The target was a bacterial protein containing a DUF2185 domain, and the binder was a nanobody (VHH) of 124 residues.

Target sequence: MKKWLFNDDPNVAVITTKNILSRKMDITRVFHDSDDGMWQFLDSSEDITENDAVIVGLKEIVDLDKTINELHTLPLGWSAYRDDKNSNWMLHRS

Starting nanobody sequence: QVQLQESGGGLVQAGDSLRLSCAASGRTVSDYTVGWFRQAPGKEREFVAGISGLIGNTHYADFVKGRFTISRDNVKNTVYLQMNSLKPEDTAVYYCAAKGVFVRGTSPEQYSYWGQGTQVTVSS

Predicted structure:
Amino acid sequence: MKKWLFNDDPNVAVITTKNILSRKMDITRVFHDSDDGMWQFLDSSEDITENDAVIVGLKEIVDLDKTINELHTLPLGWSAYRDDKNSNWMLHRS
Amino acid sequence: QVQLQESGGGLVQAGDSLRLSCAASGRTVSDYTVGWFRQAPGKEREFVAGISGLIGNTHYADFVKGRFTISRDNVKNTVYLQMNSLKPEDTAVYYCAAKGVFVRGTSPEQYSYWGQGTQVTVSS
Repeated sequence: MKKWLFNDDPNVAVITTKNILSRKMDITRVFHDSDDGMWQFLDSSEDITENDAVIVGLKEIVDLDKTINELHTLPLGWSAYRDDKNSNWMLHRS
Repeated sequence: QVQLQESGGGLVQAGDSLRLSCAASGRTVSDYTVGWFRQAPGKEREFVAGISGLIGNTHYADFVKGRFTISRDNVKNTVYLQMNSLKPEDTAVYYCAAKGVFVRGTSPEQYSYWGQGTQVTVSS
């Protein structure tokens, strides 16, 4: 069994986009929102709306992109950005 | 564009409970993050409680201290604020407001759609 690194349960509900799930776009922005504890996994699109939103389990995101494991300690109220899937994450307080 | 209408305000005594409703129309309420704000005379609007769009995670201002509960009924397209153990300090106009699910923060400026407000008065 592969080790689960996140403190959050693998089945916790998180938000991503249709384009990320279909692999049309890569995850380049990650938010661990202090307001509600929500994880959001977004591409670089500037005009993402509620119609683009999809609810999935956190494990589904990690299975889609293993580099998300690098963010398992991202604190509440922090975000991570990268230029593309091959770039390192840059962390910021939101 | 979502439209919001608050109801359920009134005059109550300290220790009483009151349930506020925020009926949404024009759009499905679960597509938005909805928050309750309040404004006492001479004060700025302050965040009370929120429920995130889609998943429905809840969050509360520190002064709530477990007295208030926000909830959402998707069948009725309505968000509620259950207010228990009311205090005179809770006297204010209560507003519901909505923002897109990807908009962050609890400042009034981040919320795009506002109801007209409902008065809550708590006498000692």

Residues are numbered sequentially along each chain, without an antibody numbering scheme. The site on the target combined a hydrophobic surface, including I15, M38, L42, I48, A53 and I55, with an acidic stretch containing D33, D35 and D36. In the starting design, the binder's CDR2 loop lay against the target's D36, M38 and I55. From CDR3, F102 rested among the hydrophobic residues and R104 formed a salt bridge with the target's D33.

All structures and changes in binding described here were computed, and none was confirmed by measurement. Each design was made by changing the best design so far and was compared with it.

## Design 1: V101W

The binder bearing V101W was predicted to engage the target far less tightly than the starting design. In CDR3, V101 had packed against the target's E50 and hydrogen-bonded through its backbone to Q40 and E50. The variant could not be placed reliably on the target, perhaps because the much larger indole ring did not fit the interface as it then stood. The change was discarded.

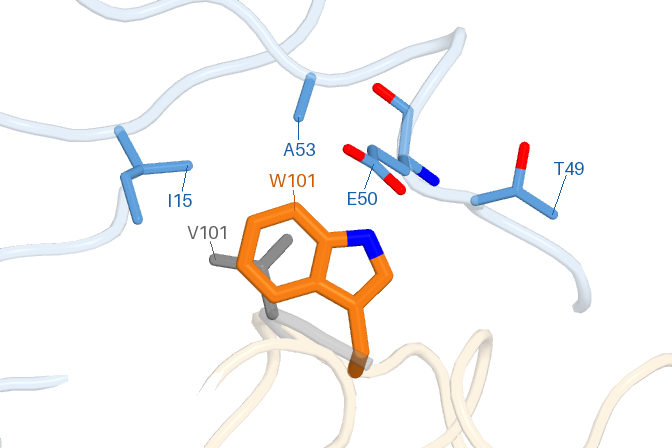
V101W is shown with the old side chain in gray, the new one in orange and target residues I15, T49, E50 and A53 in blue. Here and below, any dashes link polar atoms that lie close in one sampled model; the text follows the consensus of the predictions, so the two can differ.

## Design 2: S52L

S52L, in CDR2, was predicted to disfavor binding. The hydroxyl of S52 had formed a hydrogen bond with the target's D36, which a leucine side chain cannot do. No dependable model of the complex emerged, but the lost bond may have mattered in this setting. Serine was retained.

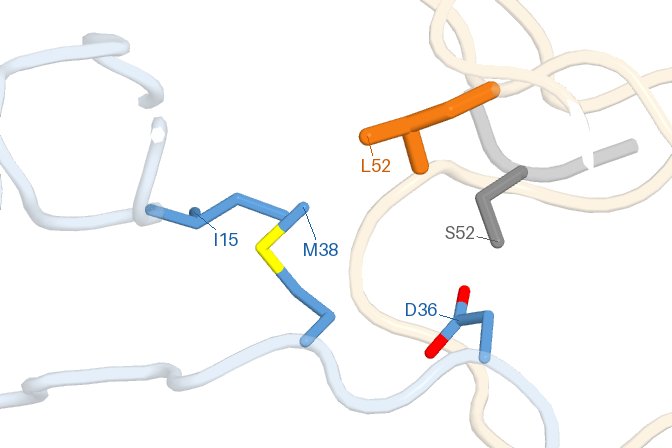
S52L is shown near target residues I15, D36 and M38.

## Design 3: S52L and V101W

Together, S52L and V101W made the binder far inferior to the starting design in predicted binding. The pair removed the serine's hydrogen bond to the target's D36 and added bulk beside its E50. The binding geometry was again uncertain, with no sign that either change compensated for the other, and the pair was dropped.

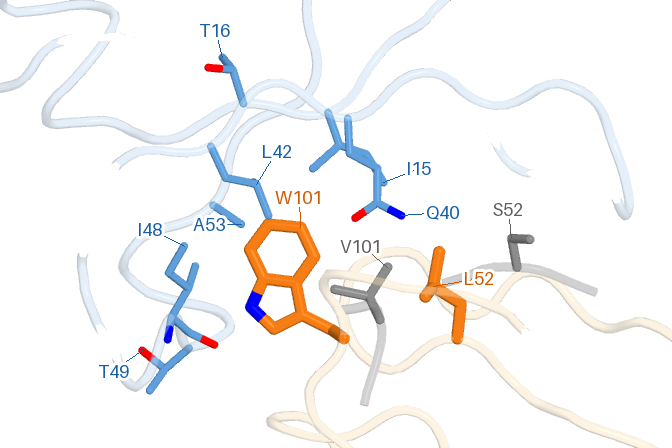
The V101W and S52L variant is shown with target residues including I15, Q40, L42 and A53.

## Design 4: D31T and S52L

The binder carrying D31T and S52L showed a large loss of computed affinity. D31, in CDR1, had rested against the target's E50, while S52 had bonded to its D36. This design fared worse than S52L alone, suggesting an added cost from threonine, although no reliable complex was available to explain it. The starting design remained the best so far.

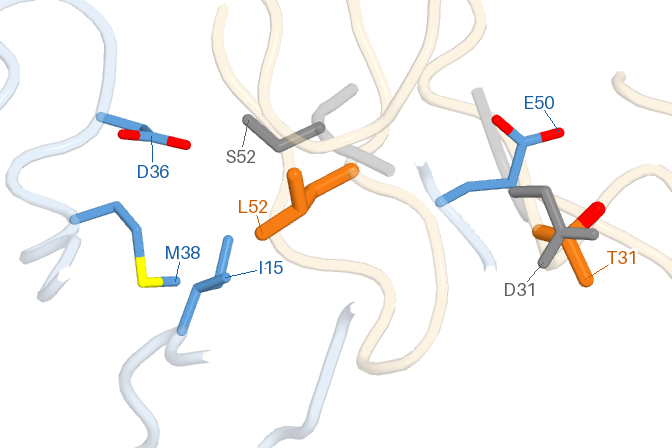
S52L and D31T are shown with target residues I15, D36, M38 and E50.

## Design 5: G53V and V101W

With G53V and V101W, predicted affinity rose. W101 kept the backbone hydrogen bonds to the target's Q40 and E50, and its ring packed against I15 and A53 as well as E50. In CDR2, G53 had only grazed the target's I15, and V53 made no consistent contact.

The surrounding interface also shifted. The binder's T33 replaced S52 as a hydrogen-bond partner of the target's D36, and framework residue F47 came against D35. Since V101W alone had been unfavorable, valine may have helped indirectly, restricting a flexible loop in a way that accommodated the tryptophan. G53V was not tested alone. Both changes were carried forward.

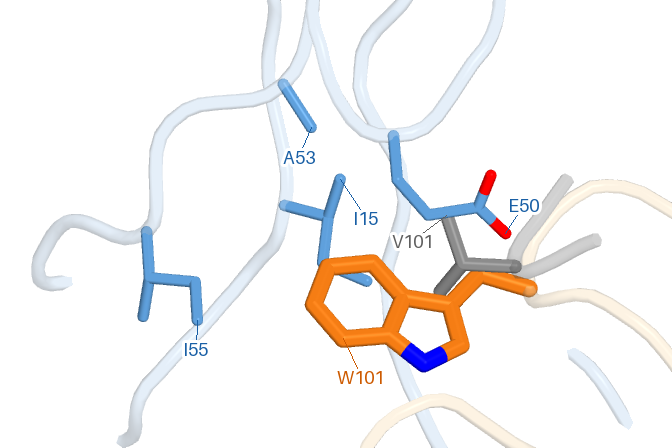
V101W is shown with target residues I15, E50, A53 and I55.

## Design 6: T33Q

The T33Q variant was expected to bind far less avidly than the best design so far. T33, in CDR1, had both packed against and hydrogen-bonded to the target's D36, whereas Q33 scarcely reached D35 or D36. The binder's S52 regained its bond to D36, but F47 lost contact with D35. The longer glutamine apparently could not position its polar group as threonine did, and T33 was kept.

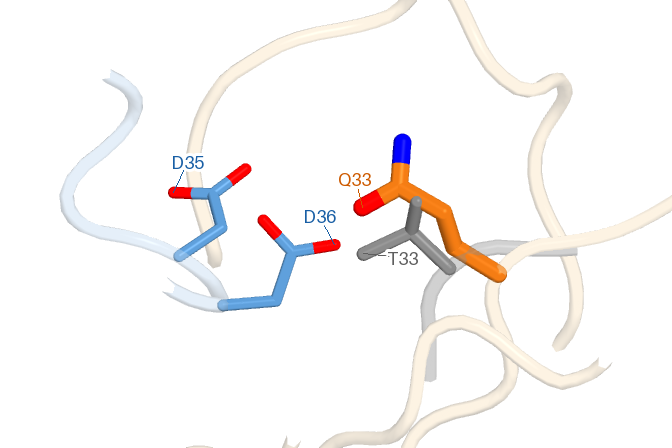
T33Q is shown beside target residues D35 and D36.

## Design 7: T33N

The binder bearing T33N was predicted to engage the target far less tightly than the best design so far, and its position on the target was unresolved. Asparagine is shorter than glutamine and can also donate hydrogen bonds. That neither amide served suggested that the target's D36 was best met by threonine's compact, branched shape and hydroxyl. T33 again stayed.

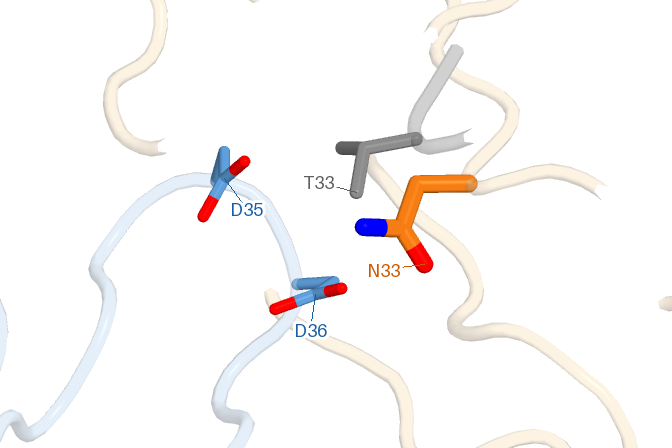
T33N is shown beside target residues D35 and D36.

## Design 8: G105H

G105H, in CDR3, strongly disfavored binding in the prediction. G105 had lain at the edge of contact with the target's D35, and the histidine variant gave no credible complex. Glycine permits close approach and backbone angles that other residues resist, so a side chain here may have crowded the acidic loop or distorted CDR3. The change was discarded.

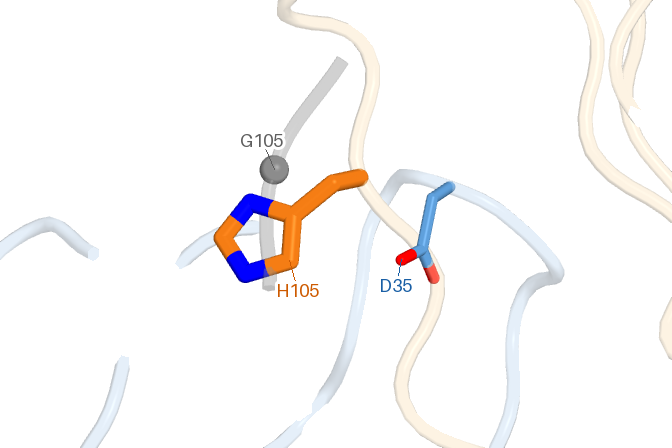
G105H is shown near target residue D35, with the variant laid onto the earlier design's pose.

## Design 9: F102V

F102V made the binder far inferior to the best design so far in computed binding. The ring of F102, in CDR3, had contacted the target's I15, Q40, L42, I48, T49, E50 and A53. The variant could not be docked with confidence. Although hydrophobic, valine was probably too small to fill this pocket, and phenylalanine was retained.

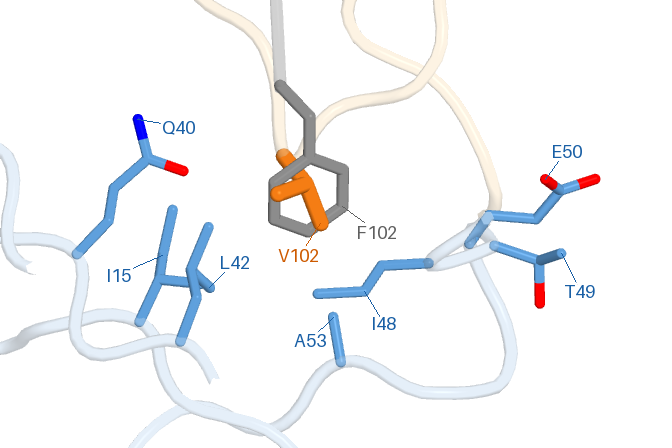
F102V is shown among target residues including I15, Q40, L42, I48 and A53.

## Design 10: Y111W

The binder carrying Y111W showed a gain in predicted affinity. Y111, late in CDR3, had only brushed the target's D35, whereas W111 packed against it. The larger ring plausibly closed a gap beside the acidic loop. Elsewhere, the binder's D31 gained contact with the target's E50, and S52 lost contact with M38. This became the best design so far.

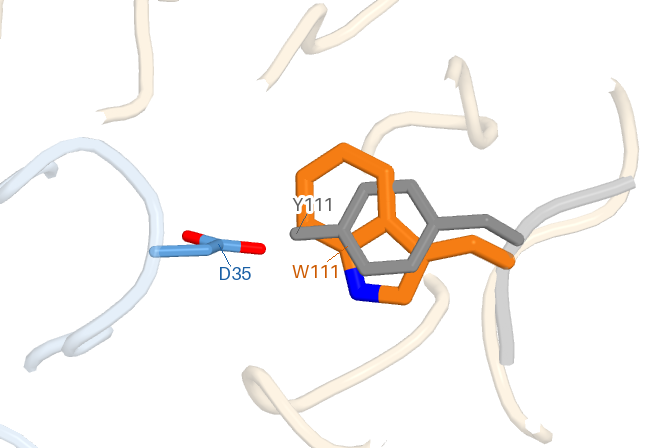
Y111W is shown beside target residue D35.

## Design 11: G50F and S52P

With G50F and S52P in CDR2, predicted affinity fell sharply. G50 had lain just beside the target's D35 and D36, and S52 had packed against D36. No trustworthy binding geometry was found. The phenyl ring might have crowded the acidic loop, or proline might have distorted CDR2, but their effects could not be separated. Neither was kept.

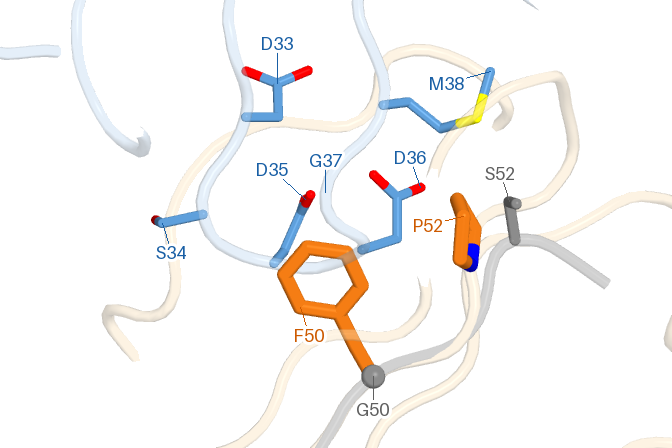
S52P and G50F are shown against target residues D33 to M38, with the variant laid onto the earlier design's pose.

## Design 12: N57R and T106V

The variant with N57R and T106V was expected to bind less avidly than the best design so far. In CDR2, N57 had hydrogen-bonded to the backbone of the target's D36 and G37. R57 kept the bond to G37 and the packing on M38, and formed a salt bridge with D8, but lost the bond to D36. In CDR3, V106 touched the target's S34 in addition to D35, which T106 had already contacted.

The new contacts evidently did not offset the costs, which may have included the lost backbone bond or the removal of a hydroxyl beside a polar loop. Both changes were dropped.

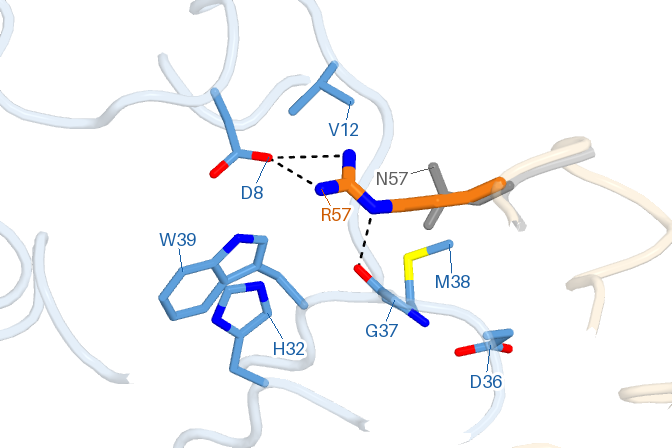
N57R is shown with target residues including D8, D36, G37 and M38.

## Design 13: S52L

The binder bearing S52L was now predicted to engage the target more tightly than the best design so far. S52 had been packing against the target's D36 without a hydrogen bond, and L52 extended that packing to M38. The backbone of the binder's G105 also bonded to D35, although its D31 and I55 lost contact with the target's E50 and I15, respectively.

The same change had been unfavorable in design 2. A likely explanation was that the binder's T33 now supplied the bond to D36, freeing position 52 for a hydrophobic role. S52L was carried forward.

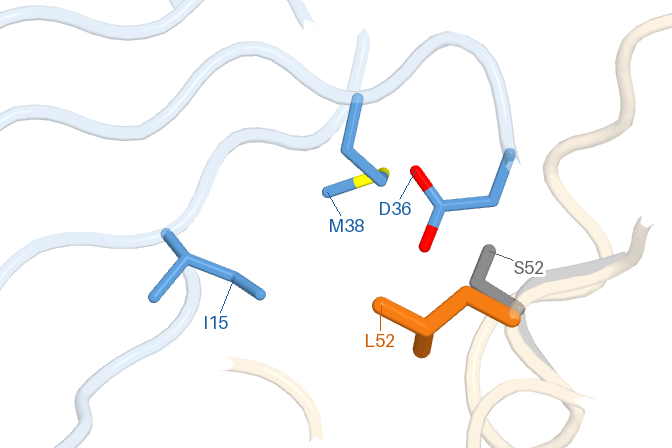
S52L is shown with target residues I15, D36 and M38.

## Design 14: L52F and V103T

L52F and V103T together favored binding in the prediction. F52 kept leucine's contacts with the target's D36 and M38 and also reached its I15 and I55. Position 103, in CDR3, barely met the target's D35 with either side chain. Some contacts were lost, including the binder's I55 with M38, W101 with I15, and a backbone hydrogen bond between T58 and D36.

The aromatic ring's wider hydrophobic coverage was a plausible source of the gain, but neither change was tested alone. Both were carried forward.

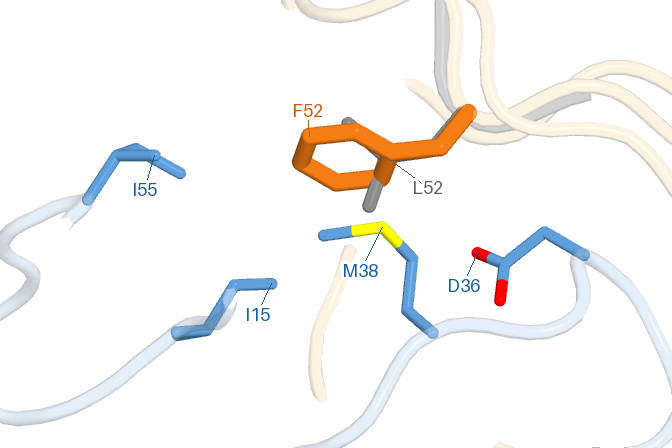
L52F is shown with target residues I15, D36, M38 and I55.

## Design 15: D31N and T106D

D31N with T106D made the binder inferior to the best design so far in modelled binding. Position 31 remained only marginally in touch with the target's E50. T106 had packed against the target's S34 and D35, and D106 largely lost those contacts. Repulsion from the acidic loop was a reasonable explanation, though a contribution from D31N could not be excluded. Neither was kept.

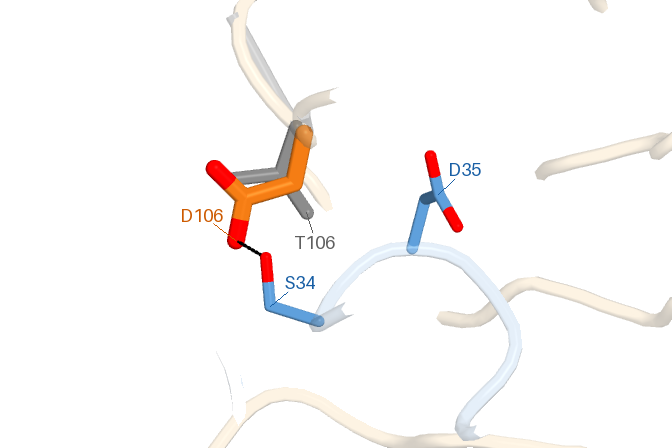
T106D is shown beside target residues S34 and D35.

## Design 16: D31T

The binder carrying D31T showed a loss of predicted affinity. Both aspartate and threonine made only glancing contact with the target's E50, so the contacts did not explain the result. Removing a negative charge near a glutamate might have seemed helpful, but no design that replaced D31 improved the prediction. Aspartate was retained.

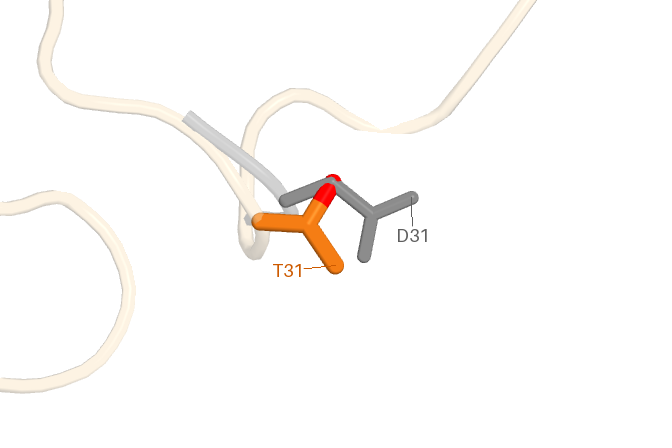
D31T is shown with no target residue close enough to be drawn.

## Design 17: G105N and T106Y

With G105N and T106Y, computed affinity dropped steeply. The backbone of G105 had hydrogen-bonded to the target's D35, and T106 had packed against S34 and D35. The variant had no well-defined placement on the target. As with G105H, added bulk may have disrupted the close approach of CDR3 to the acidic loop, although either change could have been responsible. Both were discarded.

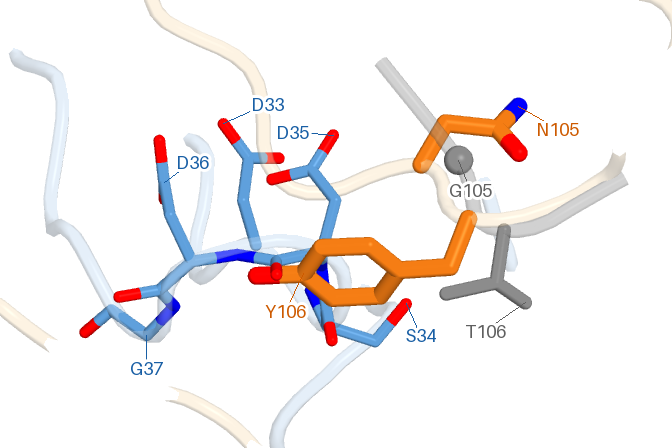
T106Y and G105N are shown against target residues D33 to G37, with the variant laid onto the earlier design's pose.

## Design 18: I51E

The I51E variant was expected to bind far less avidly than the best design so far, and it yielded no convincing complex. I51, at the base of CDR2, had had little contact with the target's D35 and D36. This position usually faces the nanobody core, so glutamate may have disturbed the loop's support as well as bringing negative charge near the aspartates. Isoleucine was retained.

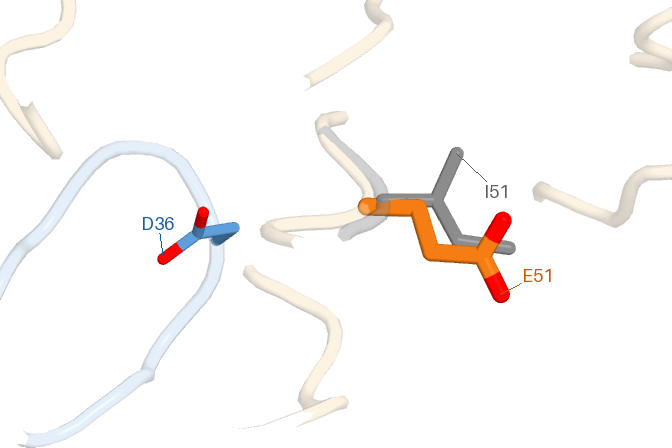
I51E is shown near target residue D36, with the variant laid onto the earlier design's pose.

## The final design

The best design overall was design 14, which differed from the start by S52F, G53V, V101W, V103T and Y111W. It was predicted to bind far better than the starting nanobody, and its interface was modelled with confidence.

Final nanobody sequence: QVQLQESGGGLVQAGDSLRLSCAASGRTVSDYTVGWFRQAPGKEREFVAGIFVLIGNTHYADFVKGRFTISRDNVKNTVYLQMNSLKPEDTAVYYCAAKGWFTRGTSPEQWSYWGQGTQVTVSS

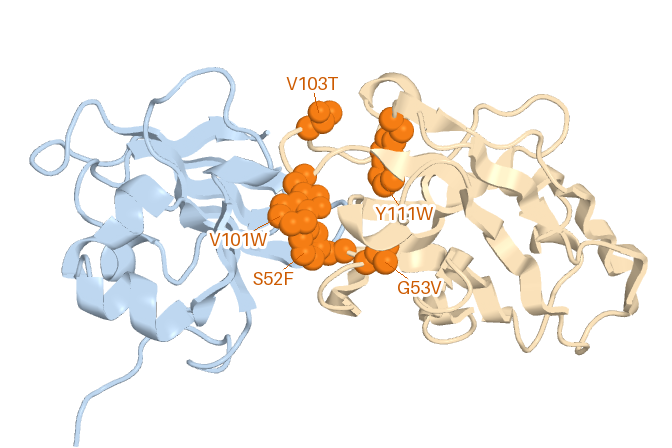
The final complex is shown with the target in pale blue, the binder in pale orange and the side chains that differ from the start as orange spheres.

## What the target favored

On the target's hydrophobic surface, the predictions favored large aromatic side chains. The binder's F102 filled the pocket around I15, L42, I48 and A53, W101 lay over E50 and A53, and F52 spanned I15, M38 and I55. The binder's L54 and I55 added aliphatic packing on the target's I55. Context mattered: W101 was favorable only in the presence of V53, and a hydrophobic residue at 52 only after T33 had taken over the bond to the target's D36.

At the acidic loop, the predictions favored well-placed hydrogen-bond donors and positive charges. The binder's R104 and K99 formed salt bridges with the target's D33 and D35, respectively. Its T33 bonded to D36, N57 to the backbone of D36 and G37, and the backbone of G105 to D35. The binder's F47, T106 and W111 packed around D35.

The predictions argued against shrinking the binder's F102, replacing T33 with an amide or substituting D31. They also disfavored designs that added bulk at G50 or G105, or negative charge at 51 or 106, although several of these changes were tested only in pairs.